# Interface mutations in a minibinder against Darcynin 1

The target was Darcynin 1 from Actinomycetes.

Target sequence: MSEIQPQPRFTIFVHLTALPAWLALGRPERQQIIAEHVEPLLERHSAVQVRWFDAEAWAAAPSDVLMATTDDPTAWSDLFEGLRDSPLWSVPYFRVDMVLPTVEDGFADYERRTGQRD

Starting binder sequence: GEERVKELARRLKDVVKRGGSDEEILDVALQLAEASGEPHLKDRFRDLARRDPKFFLVMVGIFLLNLEYKYGSRVIDEAIREIRRRIR

The predicted pose of the binder on its target:
Amino acid sequence: MSEIQPQPRFTIFVHLTALPAWLALGRPERQQIIAEHVEPLLERHSAVQVRWFDAEAWAAAPSDVLMATTDDPTAWSDLFEGLRDSPLWSVPYFRVDMVLPTVEDGFADYERRTGQRD
Amino acid sequence: GEERVKELARRLKDVVKRGGSDEEILDVALQLAEASGEPHLKDRFRDLARRDPKFFLVMVGIFLLNLEYKYGSRVIDEAIREIRRRIR
Repeated sequence: MSEIQPQPRFTIFVHLTALPAWLALGRPERQQIIAEHVEPLLERHSAVQVRWFDAEAWAAAPSDVLMATTDDPTAWSDLFEGLRDSPLWSVPYFRVDMVLPTVEDGFADYERRTGQRD
Repeated sequence: GEERVKELARRLKDVVKRGGSDEEILDVALQLAEASGEPHLKDRFRDLARRDPKFFLVMVGIFLLNLEYKYGSRVIDEAIREIRRRIR
């Protein structure tokens, strides 16, 4: 490896809607599911920083937004496949409404990489 | 339409499974973008495929995920799995 090139920050927003099976759970049960099935996946894929946002009070849908930030898009792909196999999707507790990949400040980054005006 | 999207997803799965080139994958992804009503993605896919082939494959995978969530098709899910294997 002769040099390190900077990578654009890759941020993926996942829109989720909580389903009746999740809504019927108490807080301790939800916490146990997260600790048992989600936290280990996040620890194994620490190259992806994940934040979970509650949108329920402000929107009819989504109920939650998951924000995943990484410099390694393949790490996100591996993490997301693990989540798809977890109870979050397999029961299911949540429905995925949309996956929105973004690049922070993408216009400035594009101009720097290409040198193009268009 | 949904039927055209499913047909193209099957073609994408087959291309990846037989070890097709990034150019072959791109050709099908461009047709998928058109068929799904997302023609603005075509220039994005062209640029990514040239600039960063692994990033391109991740983005194709995300695009297919959104199509699977919209249509719920097994063939789209199969295409996602083949793309994921190629990313590794």

All structures and binding effects described here were predicted by computation, and none was measured in the laboratory.

## Helix 4 and neighbouring helix 3

Predicted affinity for the binder's Phe55→Leu variant stayed about the same. Leucine lay against target Phe10 and Pro73, as phenylalanine had at this helix 4 position. Elsewhere, binder Arg84 gained a hydrogen bond to target Ser77 and binder Arg88 a salt bridge to target Asp78, without evident benefit. The starting design remained the template, meaning the best design so far, on which each variant was built and against which it was compared.

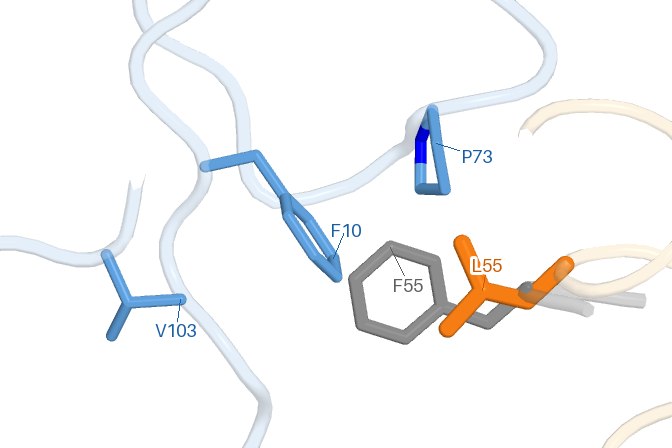
Phe55→Leu beside target Phe10, Pro73 and Val103, with the old side chain in gray, the new one in orange and target residues in blue. These views use one predicted model apiece and draw its polar contacts as dashes; a bond that most other predictions lack is treated as absent in the text.

Tyr69→Met was binding-neutral in the prediction. On helix 4, tyrosine had rested on target Val96, whereas the flexible methionine extended along Val96, Asp97, Met98 and Val99. Touching more of this strand brought no advantage, and the template kept Tyr69.

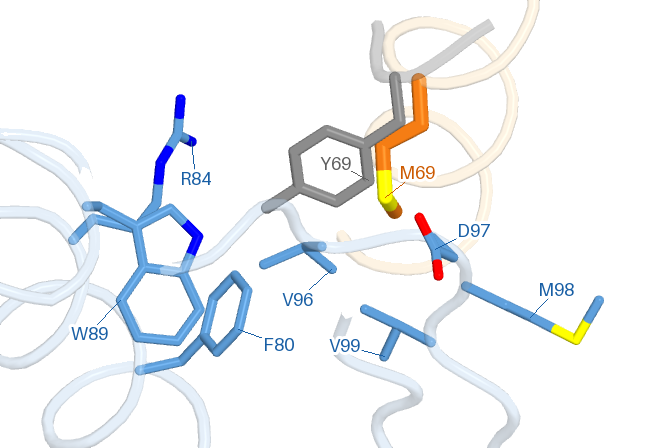
Tyr69→Met beside target residues Val96 to Val99.

For Arg44→Leu with Gly61→Tyr, the forecast was better binding. Binder position 44, on helix 3, made no lasting target contact with either side chain. Gly61 on helix 4 had made none either, but tyrosine reached target Trp76, Ser77 and Glu81 and formed a hydrogen bond with the glutamate. Filling vacant space against the target helix plausibly explained the gain, although neither mutation was tested alone. Both entered the template.

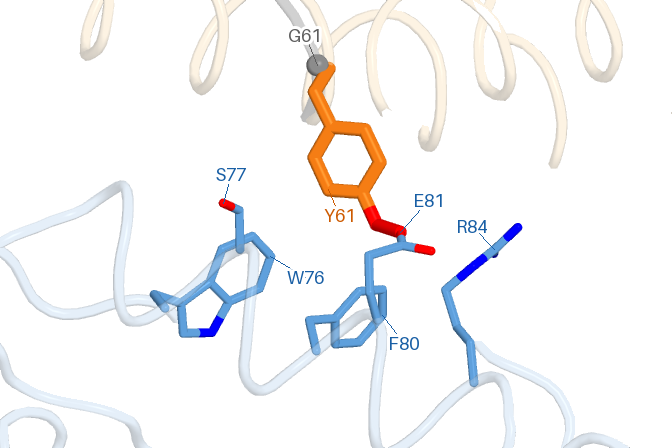
Gly61→Tyr with target Trp76, Ser77, Phe80 and Glu81.

Carrying Leu65→Glu, the binder was expected to attach far less firmly. This helix 4 leucine had lain against target Phe80, and the variant could not be placed reliably on the target. A carboxylate is costly to remove from water and was probably a poor partner for the aromatic ring. Leu65 was retained.

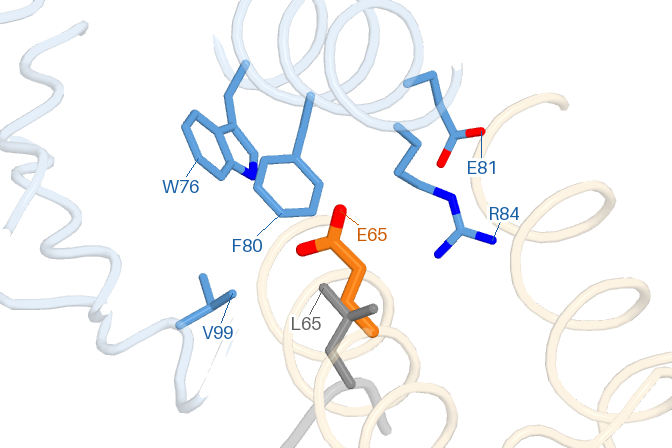
Leu65→Glu with target Trp76, Phe80, Glu81 and Arg84.

Predicted affinity for the Asn66→Leu variant fell sharply. Asparagine, also on helix 4, had formed a hydrogen bond to the backbone of target Val99, and no dependable complex emerged with leucine. Although similar in size, leucine lacks the amide, so it may have left a backbone group on the target strand without a partner. The template was unchanged.

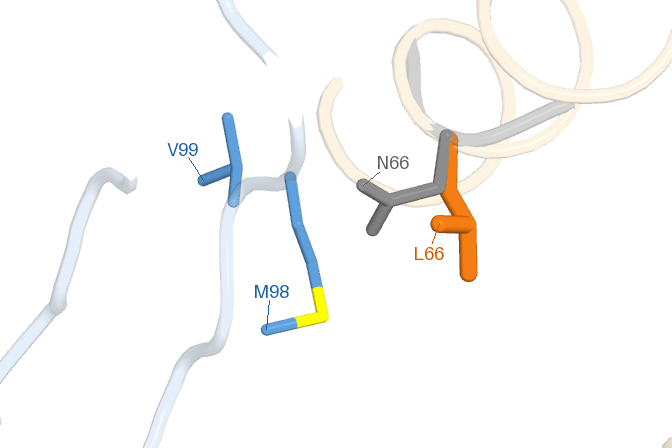
Asn66→Leu, overlaid on the template's pose, with target Met98 and Val99.

Arg51→Pro was computed to be roughly neutral for binding. The helix 3 arginine had sat close to the like charge of target Arg113, while proline made no persistent target contact. Binder Leu65 also came to touch target Arg84. Removing the possible repulsion apparently mattered little, and the mutation was not kept.

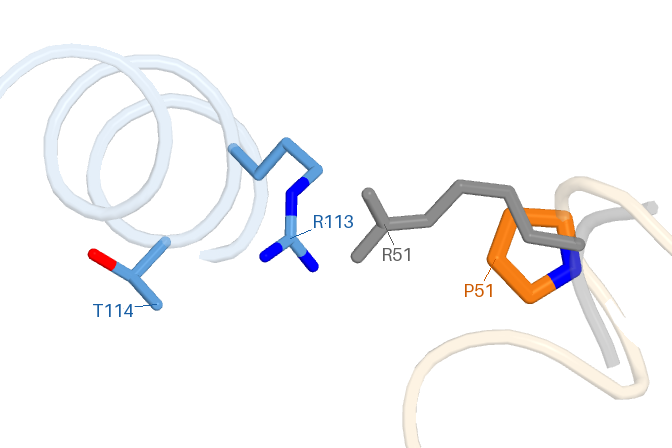
Arg51→Pro near target Arg113 and Thr114.

For Leu65→Phe, the prediction was worse binding. Phenylalanine preserved the contact with target Phe80 and added one with target Arg84, so the contacts alone did not explain the loss. The larger, rigid ring may have fitted less comfortably than leucine, which stayed in the template.

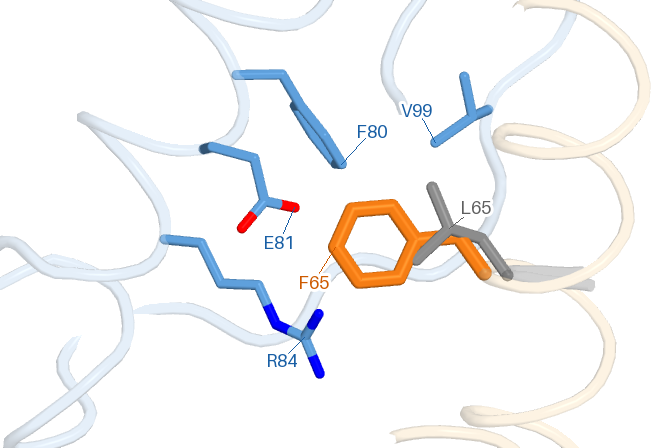
Leu65→Phe with target Phe80, Glu81, Arg84 and Val99.

## Contacts around target Pro73, Thr74 and Trp76

With Ile87→Leu, the binder was expected to attach about as firmly as before. Both isomers only grazed target Thr74 and Ser77 from the end of helix 5, suggesting that side-chain branching mattered little at so light a contact. The template kept Ile87.

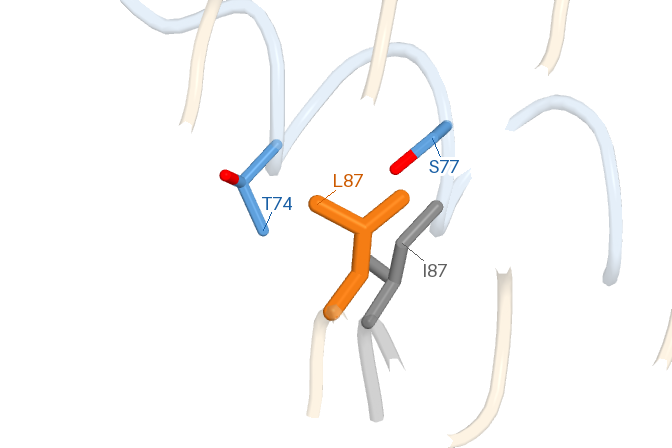
Ile87→Leu beside target Thr74 and Ser77.

Modelled affinity for the variant combining Tyr61→Phe and Ile62→Tyr dropped steeply. In the template, binder Tyr61 contacted target Trp76, Ser77 and Glu81, while binder Ile62 nestled among target Trp76, Val99 and Pro101. The variant had no well-defined binding position. Phenylalanine lacked the hydroxyl for the hydrogen bond to Glu81, and tyrosine may have been too bulky at position 62, but these effects could not be separated. Neither mutation was retained.

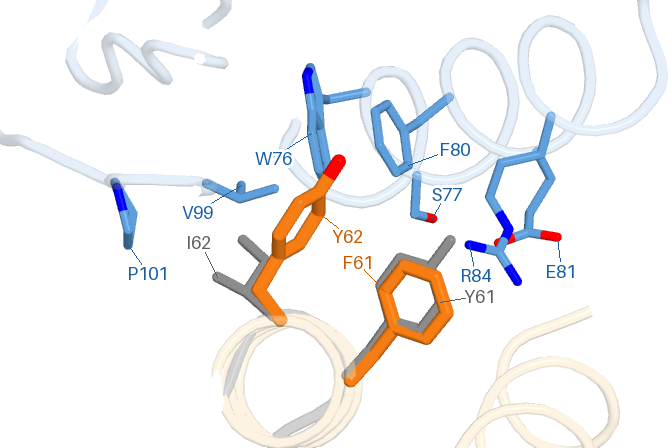
Tyr61→Phe and Ile62→Tyr, overlaid on the template's pose, with target Trp76, Glu81, Val99 and Pro101.

Phe55→Leu, now made on the template containing Leu44 and Tyr61, was a predicted gain for binding. Leucine again preserved the contacts with target Phe10 and Pro73, and this time binder Leu65 gained a contact with target Arg84. The contacts at position 55 offered no clear explanation. Because the same mutation had been neutral in the starting design, its value appeared to depend on the rest of the binder. Leu55 joined the template.

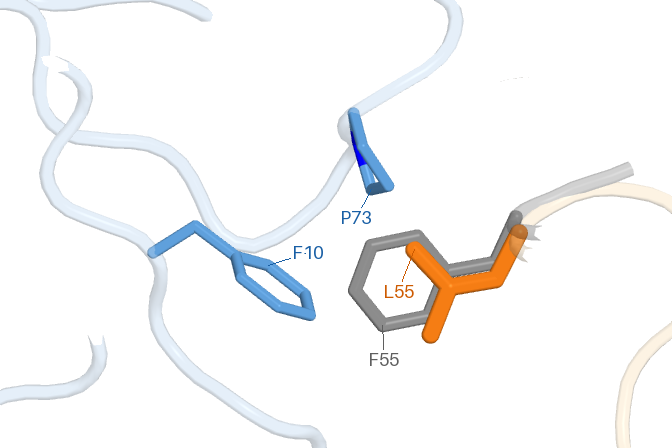
Phe55→Leu beside target Phe10 and Pro73.

For Ile62→Lys with Ile80→Val, the expectation was much worse binding. Binder Ile62 had occupied the nonpolar patch formed by target Trp76, Val99 and Pro101, whereas Ile80 on binder helix 5 had only brushed target Arg84. No reliable complex was obtained. Burying a charge at position 62 seemed the likelier cause, although the pairing left this unproven. Both isoleucines were kept.

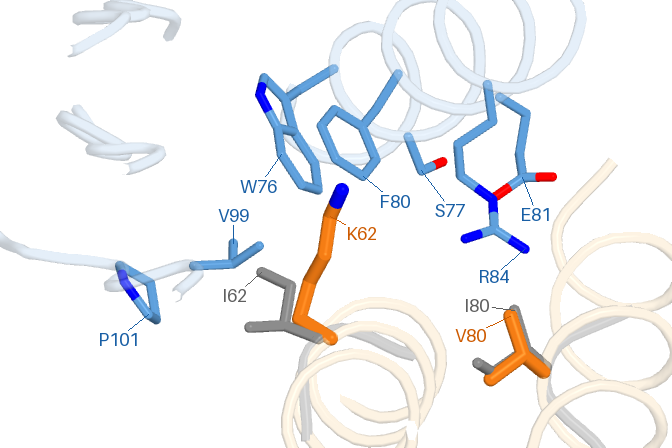
Ile62→Lys and Ile80→Val, overlaid on the template's pose, with target Trp76, Arg84, Val99 and Pro101.

Carrying Ile87→Ser and Arg88→Asn, the binder was predicted to hold the target far less firmly. In this template, Ile87 rested on target Thr74, and the binder's terminal Arg88 made slight contact with target Asp78. The variant's placement was uncertain. Losing a nonpolar contact together with a positive charge near an acidic residue may have contributed, but such modest contacts did not readily account for so large an effect. The pair was not carried forward.

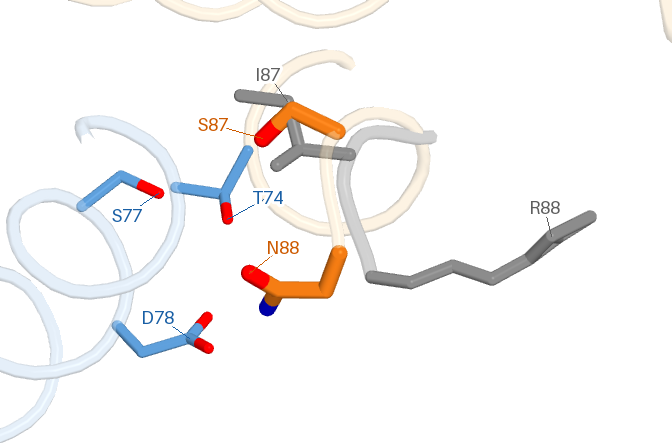
Ile87→Ser and Arg88→Asn, overlaid on the template's pose, with target Thr74, Ser77 and Asp78.

## Helices 4 and 5 along the target helix and strand

Predicted affinity for the binder's Arg84→Tyr variant went up. From helix 5, arginine had lain against target Glu81 and formed a salt bridge with it. Tyrosine instead spread over target Ser77, Asp78 and Glu81 and made a hydrogen bond to Asp78. Binder Arg81 gained salt bridges to target Glu81 and Asp85, and binder Leu65 reached target Trp76. The ring thus appeared to cover more of the target helix while a nearby arginine took over the charge pairing. Tyr84 entered the template.

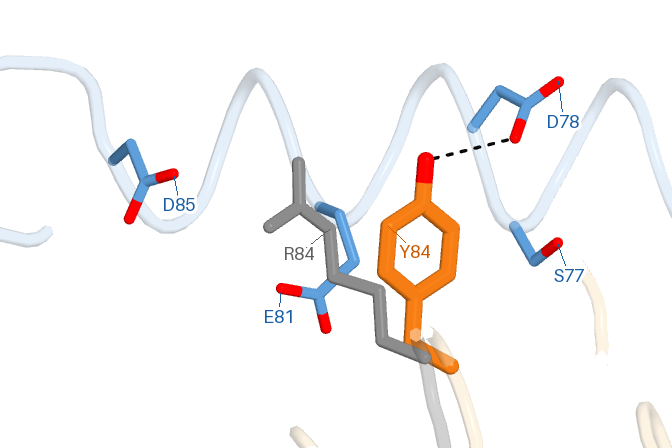
Binder Arg84→Tyr with target Ser77, Asp78, Glu81 and Asp85.

Tyr69→Pro was a computed gain for binding. Tyrosine had leaned on target Val96, whereas proline only skimmed Val96 and Asp97. A salt bridge between binder Glu68 and target Arg84, also seen in the starting design, returned. Proline restricts the backbone and may have adjusted this end of helix 4 in favour of that pairing, since its own light contacts did not explain the improvement. Pro69 was carried forward.

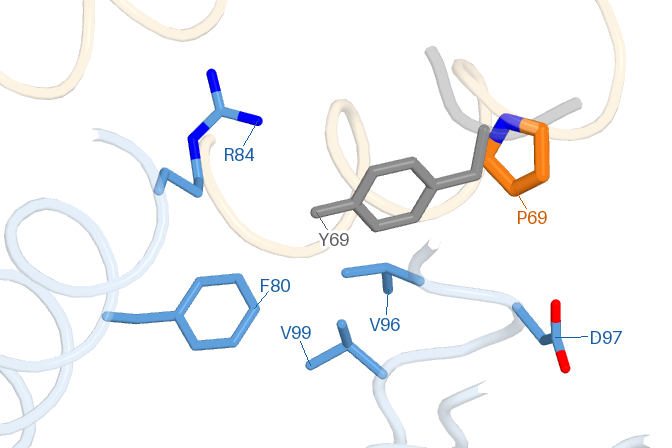
Tyr69→Pro with target Arg84, Val96, Asp97 and Val99.

For Asn66→Thr, the forecast was far weaker binding. Asparagine had both touched target Val99 and formed a hydrogen bond to its backbone, and the variant could not be positioned with confidence. Threonine is polar but shorter and branched near the backbone, so it may have been unable to reach the same partner. Together with the leucine result, this suggested a need for both the reach and the chemistry of the amide. Asn66 stayed.

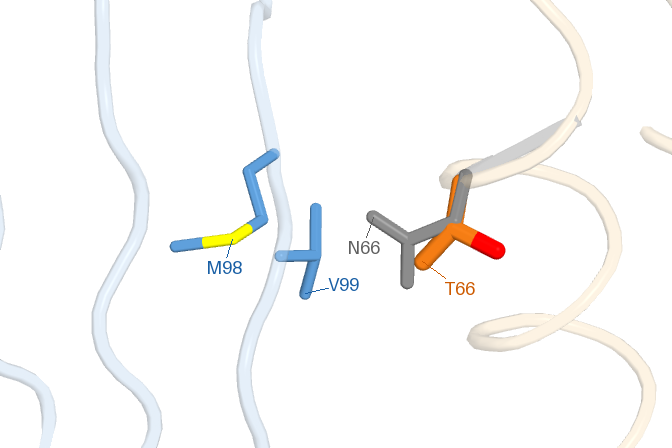
Asn66→Thr, overlaid on the template's pose, with target Met98 and Val99.

With Leu65→Lys, the binder was expected to attach much less firmly. By this stage, the leucine was surrounded by target Trp76, Phe80, Arg84 and Val99. Lysine gave no trustworthy bound structure, probably because it brought a charge into a largely nonpolar site. Glutamate had fared similarly, suggesting that neither sign of charge was tolerated. The template retained Leu65.

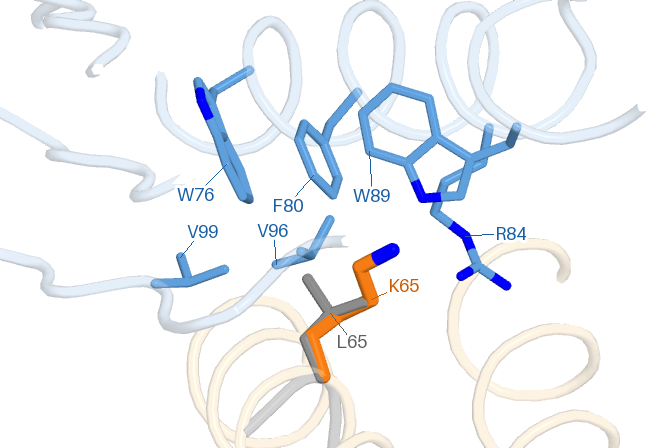
Leu65→Lys, overlaid on the template's pose, with target Trp76, Phe80, Arg84 and Val99.

Predicted affinity for the variant with Leu55→Ala and Tyr84→Lys went down. Alanine scarcely reached target Phe10 and Pro73, which leucine had covered. Lysine still lay along target Ser77, Asp78 and Glu81, replacing the hydrogen bond to Asp78 with a salt bridge. Elsewhere in the binder, Tyr61 lost a hydrogen bond to the backbone of target Glu81, Leu65 lost contact with target Trp76, and Glu68 lost its salt bridge to target Arg84. The interface appeared to loosen broadly, though neither mutation could be singled out. Both were set aside.

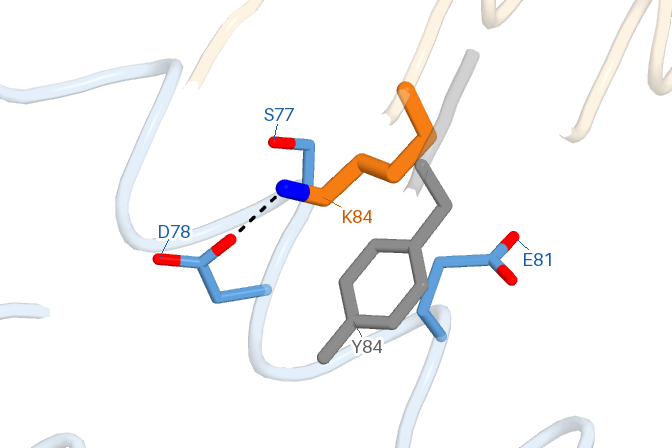
Tyr84→Lys with target Ser77, Asp78 and Glu81.

Ile87→Thr was essentially binding-neutral in the model. Isoleucine had rested against target Thr74, while threonine made only glancing contact with Thr74 and Ser77. Close nonpolar packing at this position therefore seemed dispensable, at least with binder Tyr84 and Arg88 present. The template kept Ile87.

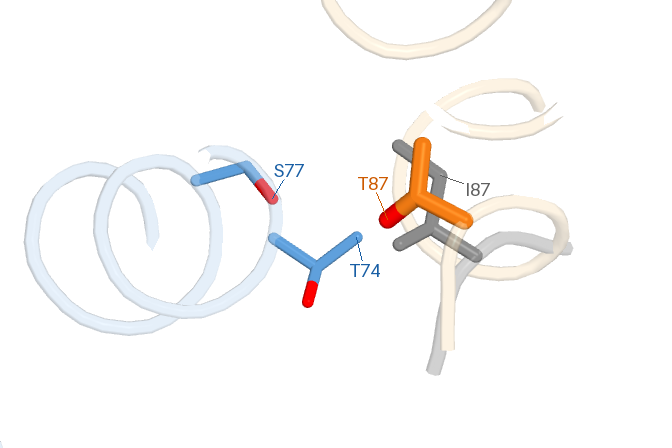
Ile87→Thr beside target Thr74 and Ser77.

## The interface as a whole

The best design carried Arg44→Leu, Phe55→Leu, Gly61→Tyr, Tyr69→Pro and Arg84→Tyr. It was predicted to bind far better than the starting design, and its interface was modelled with confidence.

Final binder sequence: GEERVKELARRLKDVVKRGGSDEEILDVALQLAEASGEPHLKDLFRDLARRDPKLFLVMVYIFLLNLEPKYGSRVIDEAIREIYRRIR

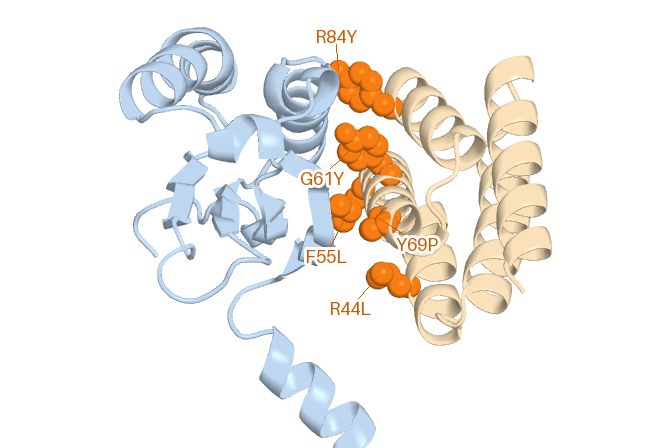
The whole final complex, with the target in pale blue, the binder in pale orange and side chains that differ from the start as orange spheres.

The predictions favoured a binder that presented medium-sized nonpolar side chains along helix 4. Binder Ile62 and Leu65 together covered target Trp76, Phe80, Val99 and Pro101, while binder Leu55, with the unvaried Val58 and Met59, extended this face toward target Phe10 and Pro73. Asparagine was preferred at binder position 66, where it bonded to the backbone of target Val99. Along the target helix, the favoured design placed tyrosines at binder positions 61 and 84, combining ring packing with hydrogen bonds to target Glu81 and Asp78, respectively. Complementary charges flanked these contacts, with binder Glu68 and Asp77 paired to target Arg84, and binder Arg81 to target Glu81 and Asp85.

Proline was favoured at binder position 69 despite its light contact, and the single mutations at positions 51 and 87 made little difference. The predictions argued against a charge or a phenyl ring at position 65 and against leucine or threonine at 66. On the less direct evidence of paired mutations, they also discouraged lysine or tyrosine at 62, alanine at 55 with lysine at 84, and shortening residues 87 and 88 together to small polar side chains.